Our target is the RNA chaperone Hfq from a Deltaproteobacteria bacterium: MERAKINVQDQVLNVSRKERVLVEIQLMGGEKIRGHIQSFDEYCIWLKQEDGKETMVYKHALISLTPQTPILLSKKELSKEGQ

Our starting binder is an antibody Fv: VH: DVQLQESGPSLVKPSQTLSLTCSVTGDTDDLGPVSWIRKFPGNRLEYMGFVNRSGGAYYNPSLKSRISITRDTSKNQYYLDLNSVTTEDTATYYCANSDLEYWGQGTLVTVSA VL: DIVLTQSPATLSVTPGNSVSLSCRASQSVSSSLHWYQQKSHESPRLLIKYASTLASGIPSRFSGSGSGTDFTLSINSVETEDFGMYFCQQSHKEPLTFGGGTKLEIK

Folding the sequences together gives this model.
Amino acid sequence: MERAKINVQDQVLNVSRKERVLVEIQLMGGEKIRGHIQSFDEYCIWLKQEDGKETMVYKHALISLTPQTPILLSKKELSKEGQ
Amino acid sequence: DVQLQESGPSLVKPSQTLSLTCSVTGDTDDLGPVSWIRKFPGNRLEYMGFVNRSGGAYYNPSLKSRISITRDTSKNQYYLDLNSVTTEDTATYYCANSDLEYWGQGTLVTVSA
Amino acid sequence: DIVLTQSPATLSVTPGNSVSLSCRASQSVSSSLHWYQQKSHESPRLLIKYASTLASGIPSRFSGSGSGTDFTLSINSVETEDFGMYFCQQSHKEPLTFGGGTKLEIK
């Protein structure tokens, strides 16, 4: 079984968290918030904003998550997560 | 485990650029961003900033106009450049991993005419 | 910037006695407060992460407590190898900052 399930959402979240990348999240209401991903699970992202305020963001309520600097999703990193 | 080691000149003249290299060996898969920290005479520690694998960097605002942190992924090397140094930049400089758990041994840089 | 104030600046102790070192933050850092030991001519060594979690390989005589603004590092039955500088460090808000240190010395 060489093909594992790849969850691009989780890969982006994990690389952004691990590399301490500032992300901008656009919510369904049009509001945007910025912060660093502290952790996440199937339903939620725990985000630490730049003033230190921590916010739980439900994944179902977001439109987009934009890393503010490039991230690298290597095959090596994806292979670890997909296996 | 990961090993970090700083290298560069130990003496720099005022107004010049202080340039240091952090060489990383061992298991780099969980290295994360590499940070630079300095310790002044008198035991004051200052966090200087970091650079991540994609080249994104953060700089302490106190240094923002003078500091550059870069990396070369093919060499597993990370670089600190501090411009326009004065004697107040005399310190021991460390590189460390993202969580500040693994530190290099530190290198003393003296800024003197 | 979040200022971390450590007290006392110097603490003299006879080996075998227990001590507590204080770190006070200028604003809440929640539990994002870490403790380091640094001996002469050595790099900082992580002792406690996130206020109370013992780092790998650190003796259990070290412990940490607190949240918000007031934090304590405790050393139960100080050993001669424990003398040196101790620093707290916060990771709640950038820039990361360190306390001014407490020197633990033999008396």
């Amino acid at each position: 079984m060489e093909r594992a399930k790849i969850n691009v959402q989780d890969q982006v979240l994990n690389v952004s968290r691990k590399e301490r990348v500032l992300v901008e999240i656009q919510l369904m209401g049009g509001e945007k918030i910025r912060g660093h991903i502290q952790s996440f699970d199937e339903y939620c992202i725990w985000l630490k904003q730049e003033d230190g305020k921590e916010t739980m963001v439900y994944k179902h309520a977001l439109i987009s998550l934009t890393p503010q600097t490039p991230i690298l999703l290597s095959k090596k990193e994806l292979s670890k997560e997909g296996q | 485990d990961v090993q970090l080691q700083e290298s560069g000149p130990s003496l720099v003249k005022p107004s010049q650029t202080l340039s240091l290299t952090c060489s990383v060996t061992g298991d780099t898969d969980d290295l994360g961003p590499v940070s630079w920290i300095r310790k002044f005479p008198g035991n004051r520690l200052e966090y200087m900033g970091f650079v991540n694998r994609s080249g994104g960097a953060y700089y302490n605002p106190s240094l923002k106009s003078r500091i550059s942190i870069t990396r070369d992924t093919s060499k597993n090397q990370y670089y600190l450049d501090l411009n326009s140094v004065t004697t107040e930049d005399t310190a021991t400089y460390y590189c460390a991993n993202s969580d500040l758990e693994y530190w290099g041994q530190g290198t003393l840089v003296t800024v003197s005419a | 910037d979040i200022v971390l104030t450590q007290s006392p600046a110097t603490l003299s102790v006879t080996p075998g006695n227990s001590v507590s070192l204080s770190c006070r933050a200028s604003q809440s850092v929640s539990s994002s407060l870490h403790w380091y030991q640094q001996k002469s001519h050595e790099s900082p060594r992580l002792l406690i992460k996130y206020a109370s979690t013992l780092a790998s390989g650190i003796p259990s005589r070290f412990s940490g407590s607190g949240s918000g603004t007031d934090f304590t590092l405790s050393i139960n039955s100080v050993e001669t190898e424990d003398f040196g500088m101790y620093f707290c460090q916060q990771s709640h808000k950038e820039p990361l900052t360190f306390g001014g240190g407490t020197k633990l010395e033999i008396k």

The site has two parts. On one side, Hfq's helical Lys18 and Glu19 lead into a loop bearing Arg20, with Pro70, Ile71 and Leu72 nearby. On the other, Lys48, Gly52 and Glu54 lie in strands around a loop carrying Glu50 and Asp51. The antibody's heavy chain, HC, covers the first part, while its light chain, LC, meets the second and also reaches Arg20. Antibody residues carry these chain labels and are numbered sequentially along each chain; unlabelled residues belong to Hfq.

Nobody has measured binding here: every structure and effect we discuss is a computed prediction. Each variant is built on, and compared with, the best design so far, which we call the reference.

We begin with HC p.Thr28Leu, in CDR-H1. This variant is predicted to be about as good a binder as the reference. Neither threonine nor leucine keeps up any contact with Hfq, so the extra hydrophobic surface seems to have nothing to cover. We keep threonine.

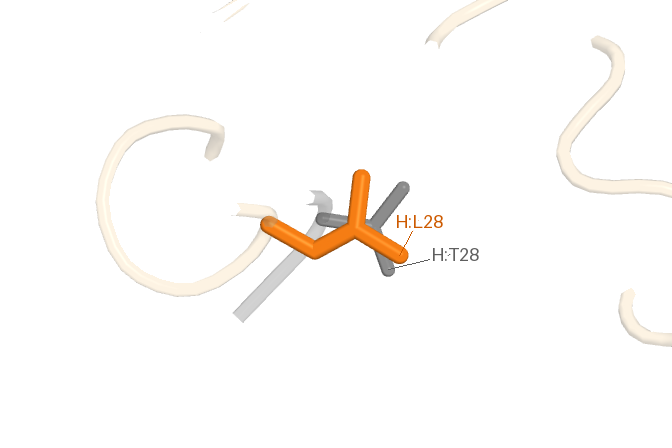
HC p.Thr28Leu, with no Hfq residue near enough to draw; close-ups show old side chains in gray, new ones in orange and Hfq residues in blue. Dashes in these pictures mark polar contacts in a single prediction; a bond that most other predictions lack is treated as absent in the text.

In the same loop, take HC p.Gly32Gln + p.Pro33His. Put simply, the pair is expected to make the antibody stick less tightly. HC Gly32 only grazes Lys18 and Glu19, while HC Pro33 rests against Glu19 and Arg20. The variant cannot be placed reliably on Hfq. Added bulk or an altered loop shape could be responsible, and neither mutation is kept.

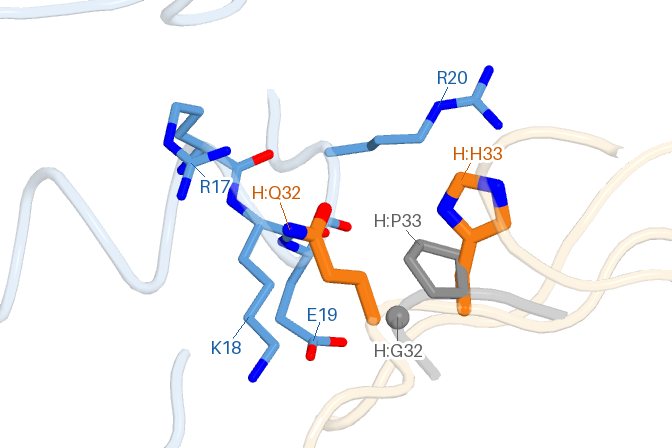
HC p.Gly32Gln + p.Pro33His overlaid on the reference pose, with Hfq Arg17, Lys18, Glu19 and Arg20.

Now mutant HC p.Gly32Lys, on its own: predicted binding is diminished. Where glycine brushes Lys18 and Glu19, lysine might meet either a like or an opposite charge, but there is no trustworthy complex to tell us. Perhaps the loop needs glycine's small size or backbone freedom. Glycine stays.

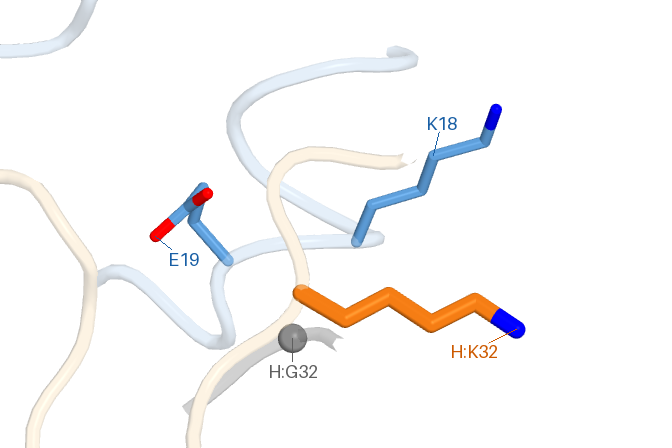
HC p.Gly32Lys beside Hfq Lys18 and Glu19.

We move to CDR-H2 with HC p.Ser54Arg. Against Hfq, this is modelled as a worse binder than the reference. Serine hydrogen-bonds to the Pro70 backbone and nestles against Pro70 and Leu72. With arginine, the docking becomes uncertain; a long, charged side chain plausibly suits this nonpolar patch poorly. We set it aside.

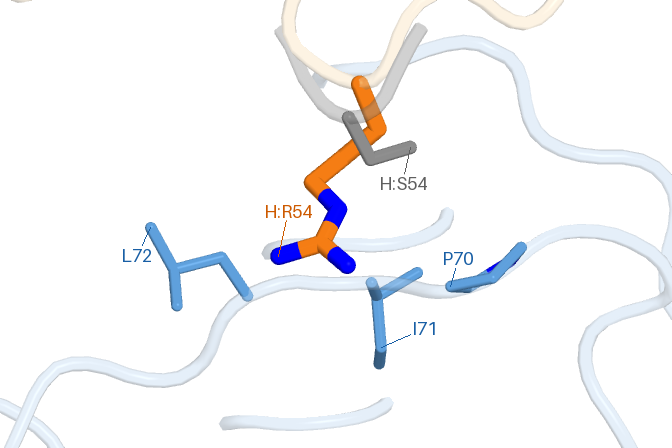
HC p.Ser54Arg beside Hfq Pro70, Ile71 and Leu72.

Nearby is HC p.Asn52Lys. In plain terms, it loosens the predicted grip. Asparagine lies against Glu19 and hydrogen-bonds to its backbone, whereas the lysine variant finds no convincing position. You might expect lysine to welcome a neighbouring glutamate, but a backbone hydrogen bond demands a particular reach and angle, which the short amide probably supplies better. Asparagine stays.

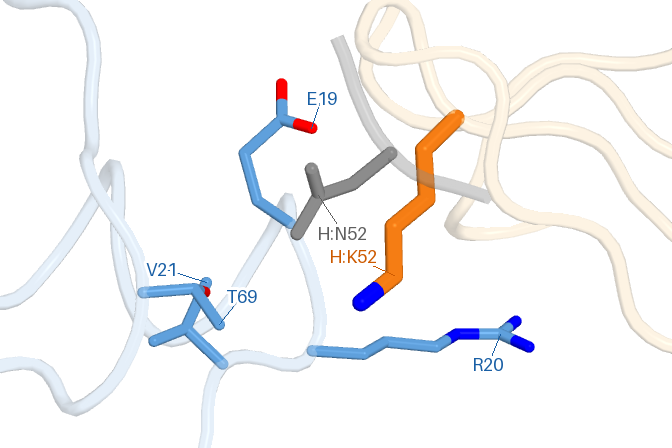
HC p.Asn52Lys with Hfq Glu19, Arg20, Val21 and Thr69.

For mutant HC p.Ser54Ala, computed binding is enhanced. Serine's hydrogen bond to the Pro70 backbone disappears, and alanine sits against Leu72. A hydroxyl must shed water to enter an interface, so its hydrogen bond need not be a net gain. Together with the arginine result, this suggests a place for something small and nonpolar. This variant becomes the reference.

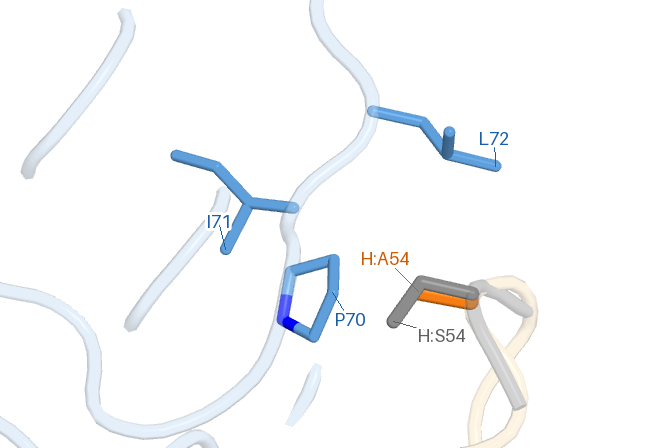
HC p.Ser54Ala beside Hfq Pro70, Ile71 and Leu72.

Next comes HC p.Phe50Asp + p.Asn52Gln, predicted to be a far worse binder than the reference. We give up an aromatic ring lying against Arg20 and lengthen the amide that bonds to the Glu19 backbone. No dependable arrangement emerges, even though aspartate could in principle pair with arginine. Either mutation may be at fault, and we drop both.

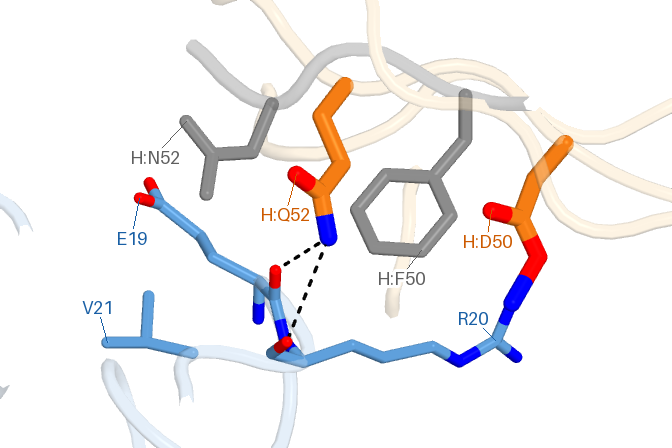
HC p.Phe50Asp + p.Asn52Gln with Hfq Glu19, Arg20 and Val21.

Turn to the light chain and LC p.Ser32Tyr + p.Lys93Leu. Put simply, the modelled antibody sticks far more tightly. In CDR-L1, serine has no lasting contact, but tyrosine reaches Glu54, leaning on it and forming a hydrogen bond. In CDR-L3, the reference's lysine only skims Lys48 and Asp51, whereas leucine settles against Asp51. Longer reach at one position and less positive charge near Lys48 at the other may both help, though we cannot divide the credit. Both join HC Ala54 in the new reference.

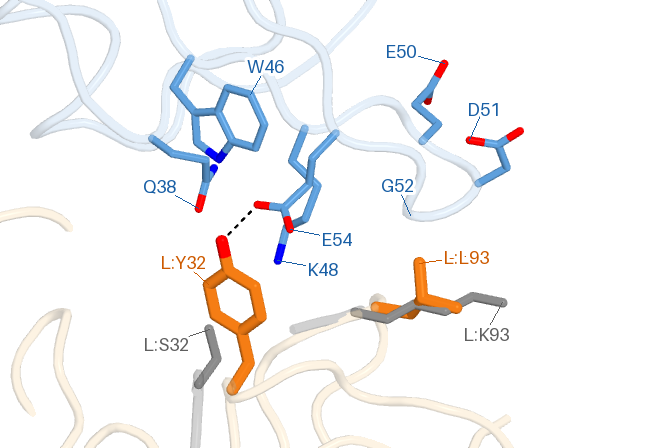
LC p.Ser32Tyr + p.Lys93Leu among Hfq residues including Trp46, Lys48, Asp51 and Glu54.

Consider mutant HC p.Phe50Glu + HC p.Ser98Asn + LC p.Leu96Tyr: predicted binding is greatly diminished. All three positions border Arg20. HC Phe50 presses against it, while HC Ser98 in CDR-H3 and LC Leu96 in CDR-L3 make glancing contact. The variant's placement is too uncertain to read, but again an acid replaces the ring without evident benefit. The reference stands.

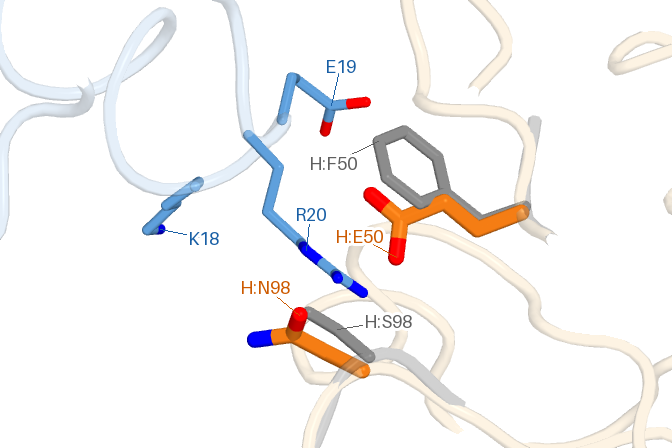
The mutations HC p.Phe50Glu + p.Ser98Asn overlaid on the reference pose, with Hfq Lys18, Glu19 and Arg20.

What about HC p.Phe50Gln + LC p.Tyr32Phe + LC p.Leu93Pro? This is computed to be a much worse binder than the reference. It removes the ring against Arg20, the hydroxyl suited to bonding with Glu54, and the leucine against Asp51, while proline constrains the CDR-L3 backbone. Without a credible complex, we cannot say which matters most. None is carried forward.

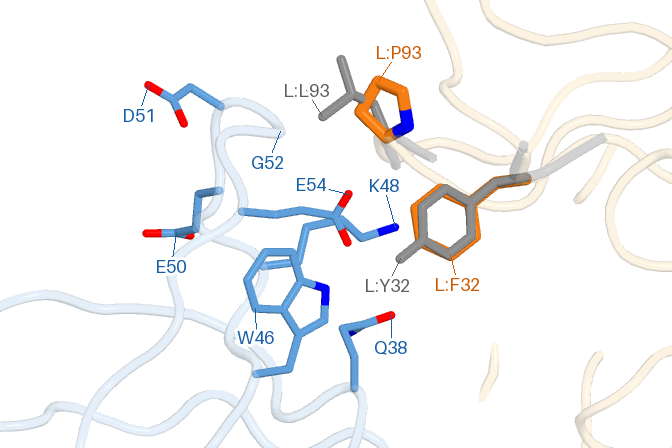
The mutations LC p.Tyr32Phe + p.Leu93Pro overlaid on the reference pose, near Hfq Lys48, Asp51 and Glu54.

Within CDR-L3, we try LC p.His92Leu + p.Leu93Val + p.Leu96Phe. In short, the antibody is predicted to hold on more tightly. LC Leu92 retains the backbone hydrogen bond to Lys48 and the contact with Gly52, and adds packing against Lys48. LC Phe96 lies against Arg20, which leucine hardly reached.

There are costs: LC Val93 only brushes Asp51 and its neighbours, HC Asp30 loses its salt bridge to Lys18, and HC Pro33 no longer rests on Arg20. Covering lysine's hydrocarbon stem and giving arginine another aromatic neighbour may outweigh these losses, although no mutation is tested alone. All three enter the reference.

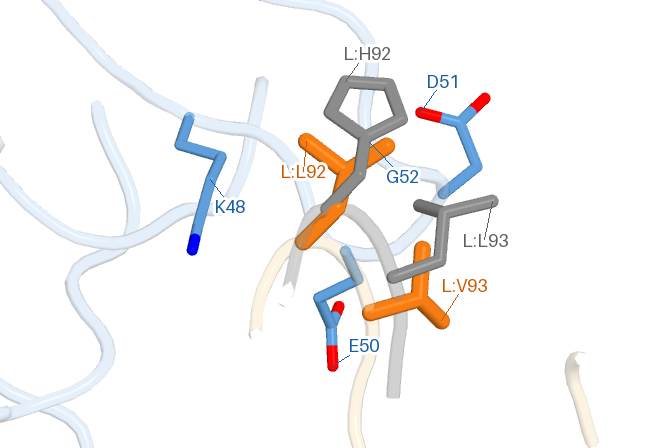
The mutations LC p.His92Leu + p.Leu93Val with Hfq Lys48, Glu50, Asp51 and Gly52.

With mutant HC p.Phe50Leu + HC p.Ser98Asp + LC p.Phe96Ile, modelled binding falls sharply. Both phenylalanines lie against Arg20, and neither aliphatic replacement maintains contact with Hfq. HC Ser98, which hydrogen-bonds to Arg20 in this reference, becomes an aspartate that forms a salt bridge with it.

Elsewhere, HC Asp30 regains Lys18 and HC Pro33 regains Arg20, but framework residue HC Tyr47 loses its hydrogen bond to Arg20, and LC Glu94 approaches the like-charged Glu50. The added salt bridges apparently cannot make up for the rest, perhaps because flat rings suit arginine's flat, charged group so well. We keep the reference.

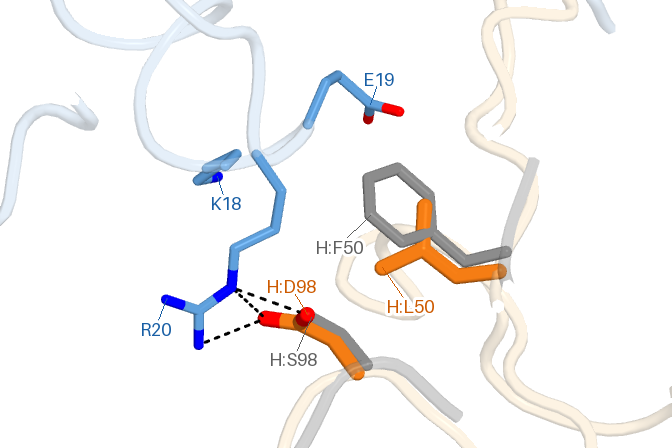
The mutations HC p.Phe50Leu + p.Ser98Asp with Hfq Lys18, Glu19 and Arg20.

Back in CDR-H1, we have HC p.Pro33Ala. The prediction is a far worse binder than the reference. Proline rests on Glu19; alanine touches both Glu19 and Arg20 and makes a backbone-to-backbone hydrogen bond with Lys18. But the antibody shifts. HC Asp27 gains a salt bridge to Lys76 and HC Ser98 engages Lys18, while HC Ala54 leaves Ile71 and Leu72, and LC Leu92 leaves Gly52. Proline's rigidity may therefore position contacts well beyond its own. We retain it.

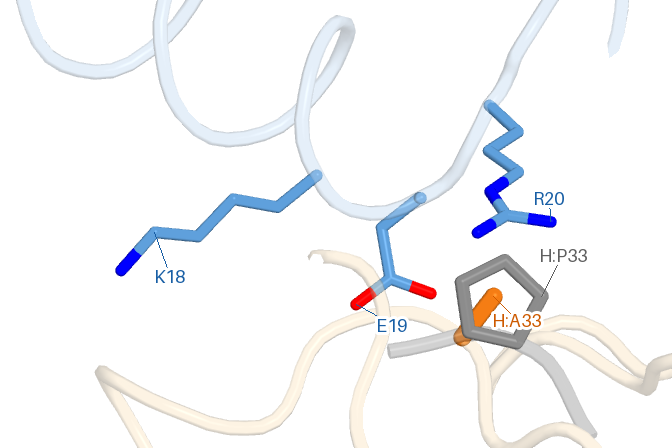
HC p.Pro33Ala beside Hfq Lys18, Glu19 and Arg20.

Now take HC p.Pro33Trp + p.Arg53Trp + p.Gly56His. Put simply, the expected hold on Hfq is much weaker. In the reference, HC Pro33 and HC Arg53 both lie against Glu19, the latter also bonding through its backbone, and HC Gly56 just reaches Thr69. The variant has no well-defined placement. Crowding by large rings and the loss of proline are both plausible causes, and we discard the set.

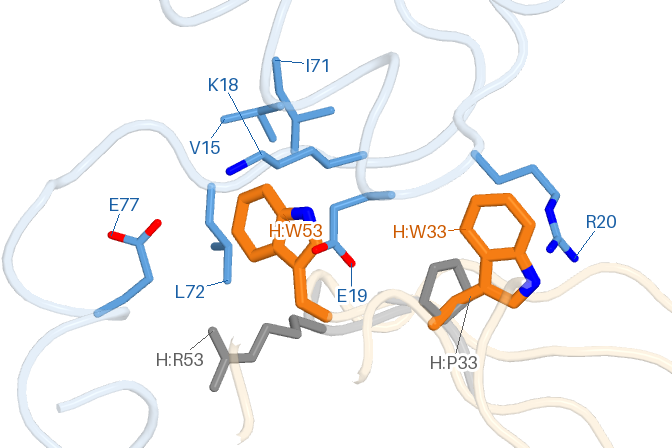
The mutations HC p.Pro33Trp + p.Arg53Trp overlaid on the reference pose, near Hfq Lys18, Glu19, Arg20 and Leu72.

We revisit mutant HC p.Thr28Leu on the current reference: predicted binding is essentially preserved. Once again neither side chain engages Hfq consistently, so the changes elsewhere seem not to have given this position a role. Threonine stays.

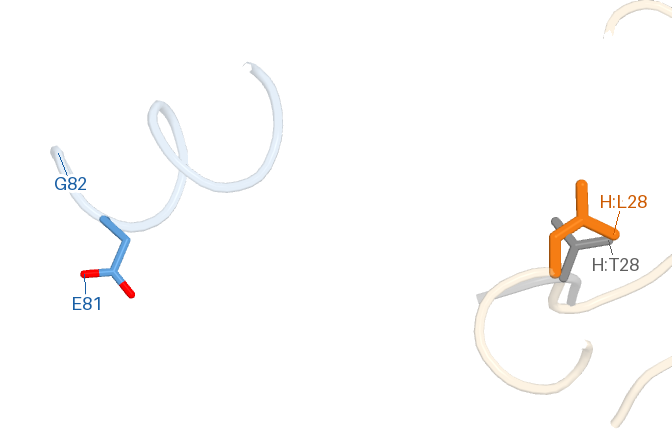
HC p.Thr28Leu with Hfq Glu81 and Gly82.

The best design overall thus carries HC p.Ser54Ala with LC p.Ser32Tyr + p.His92Leu + p.Lys93Val + p.Leu96Phe. It is predicted to bind far better than the start, with moderate confidence in the modelled interface.

Here is its sequence: VH: DVQLQESGPSLVKPSQTLSLTCSVTGDTDDLGPVSWIRKFPGNRLEYMGFVNRAGGAYYNPSLKSRISITRDTSKNQYYLDLNSVTTEDTATYYCANSDLEYWGQGTLVTVSA VL: DIVLTQSPATLSVTPGNSVSLSCRASQSVSSYLHWYQQKSHESPRLLIKYASTLASGIPSRFSGSGSGTDFTLSINSVETEDFGMYFCQQSLVEPFTFGGGTKLEIK

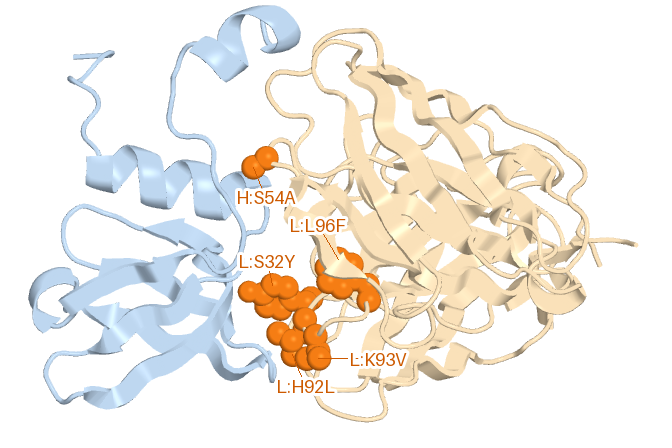
The final complex, with Hfq in pale blue, the antibody in pale orange and side chains that differ from the start as orange spheres.

So what does Hfq want from a binder? The predictions favor aromatic rings around Arg20, from HC Phe50 and LC Phe96, backed by hydrogen bonds from HC Tyr47 and HC Ser98. At Glu19, they favor rigid HC Pro33, the short amide of HC Asn52 and the backbone bond from HC Arg53. The patch from Pro70 to Leu72 suits small, nonpolar HC Ala54. Across the site, they favor LC Tyr32 reaching Glu54 and nonpolar LC Leu92 against Lys48, which the backbones of LC Ser91 and LC Leu92 also hold, though the light-chain mutations are tested only in groups.

The predictions discourage long, positive side chains at HC positions 32, 52 and 54, replacing HC Pro33, and combinations that strip the rings from Arg20, even when a salt bridge comes in exchange.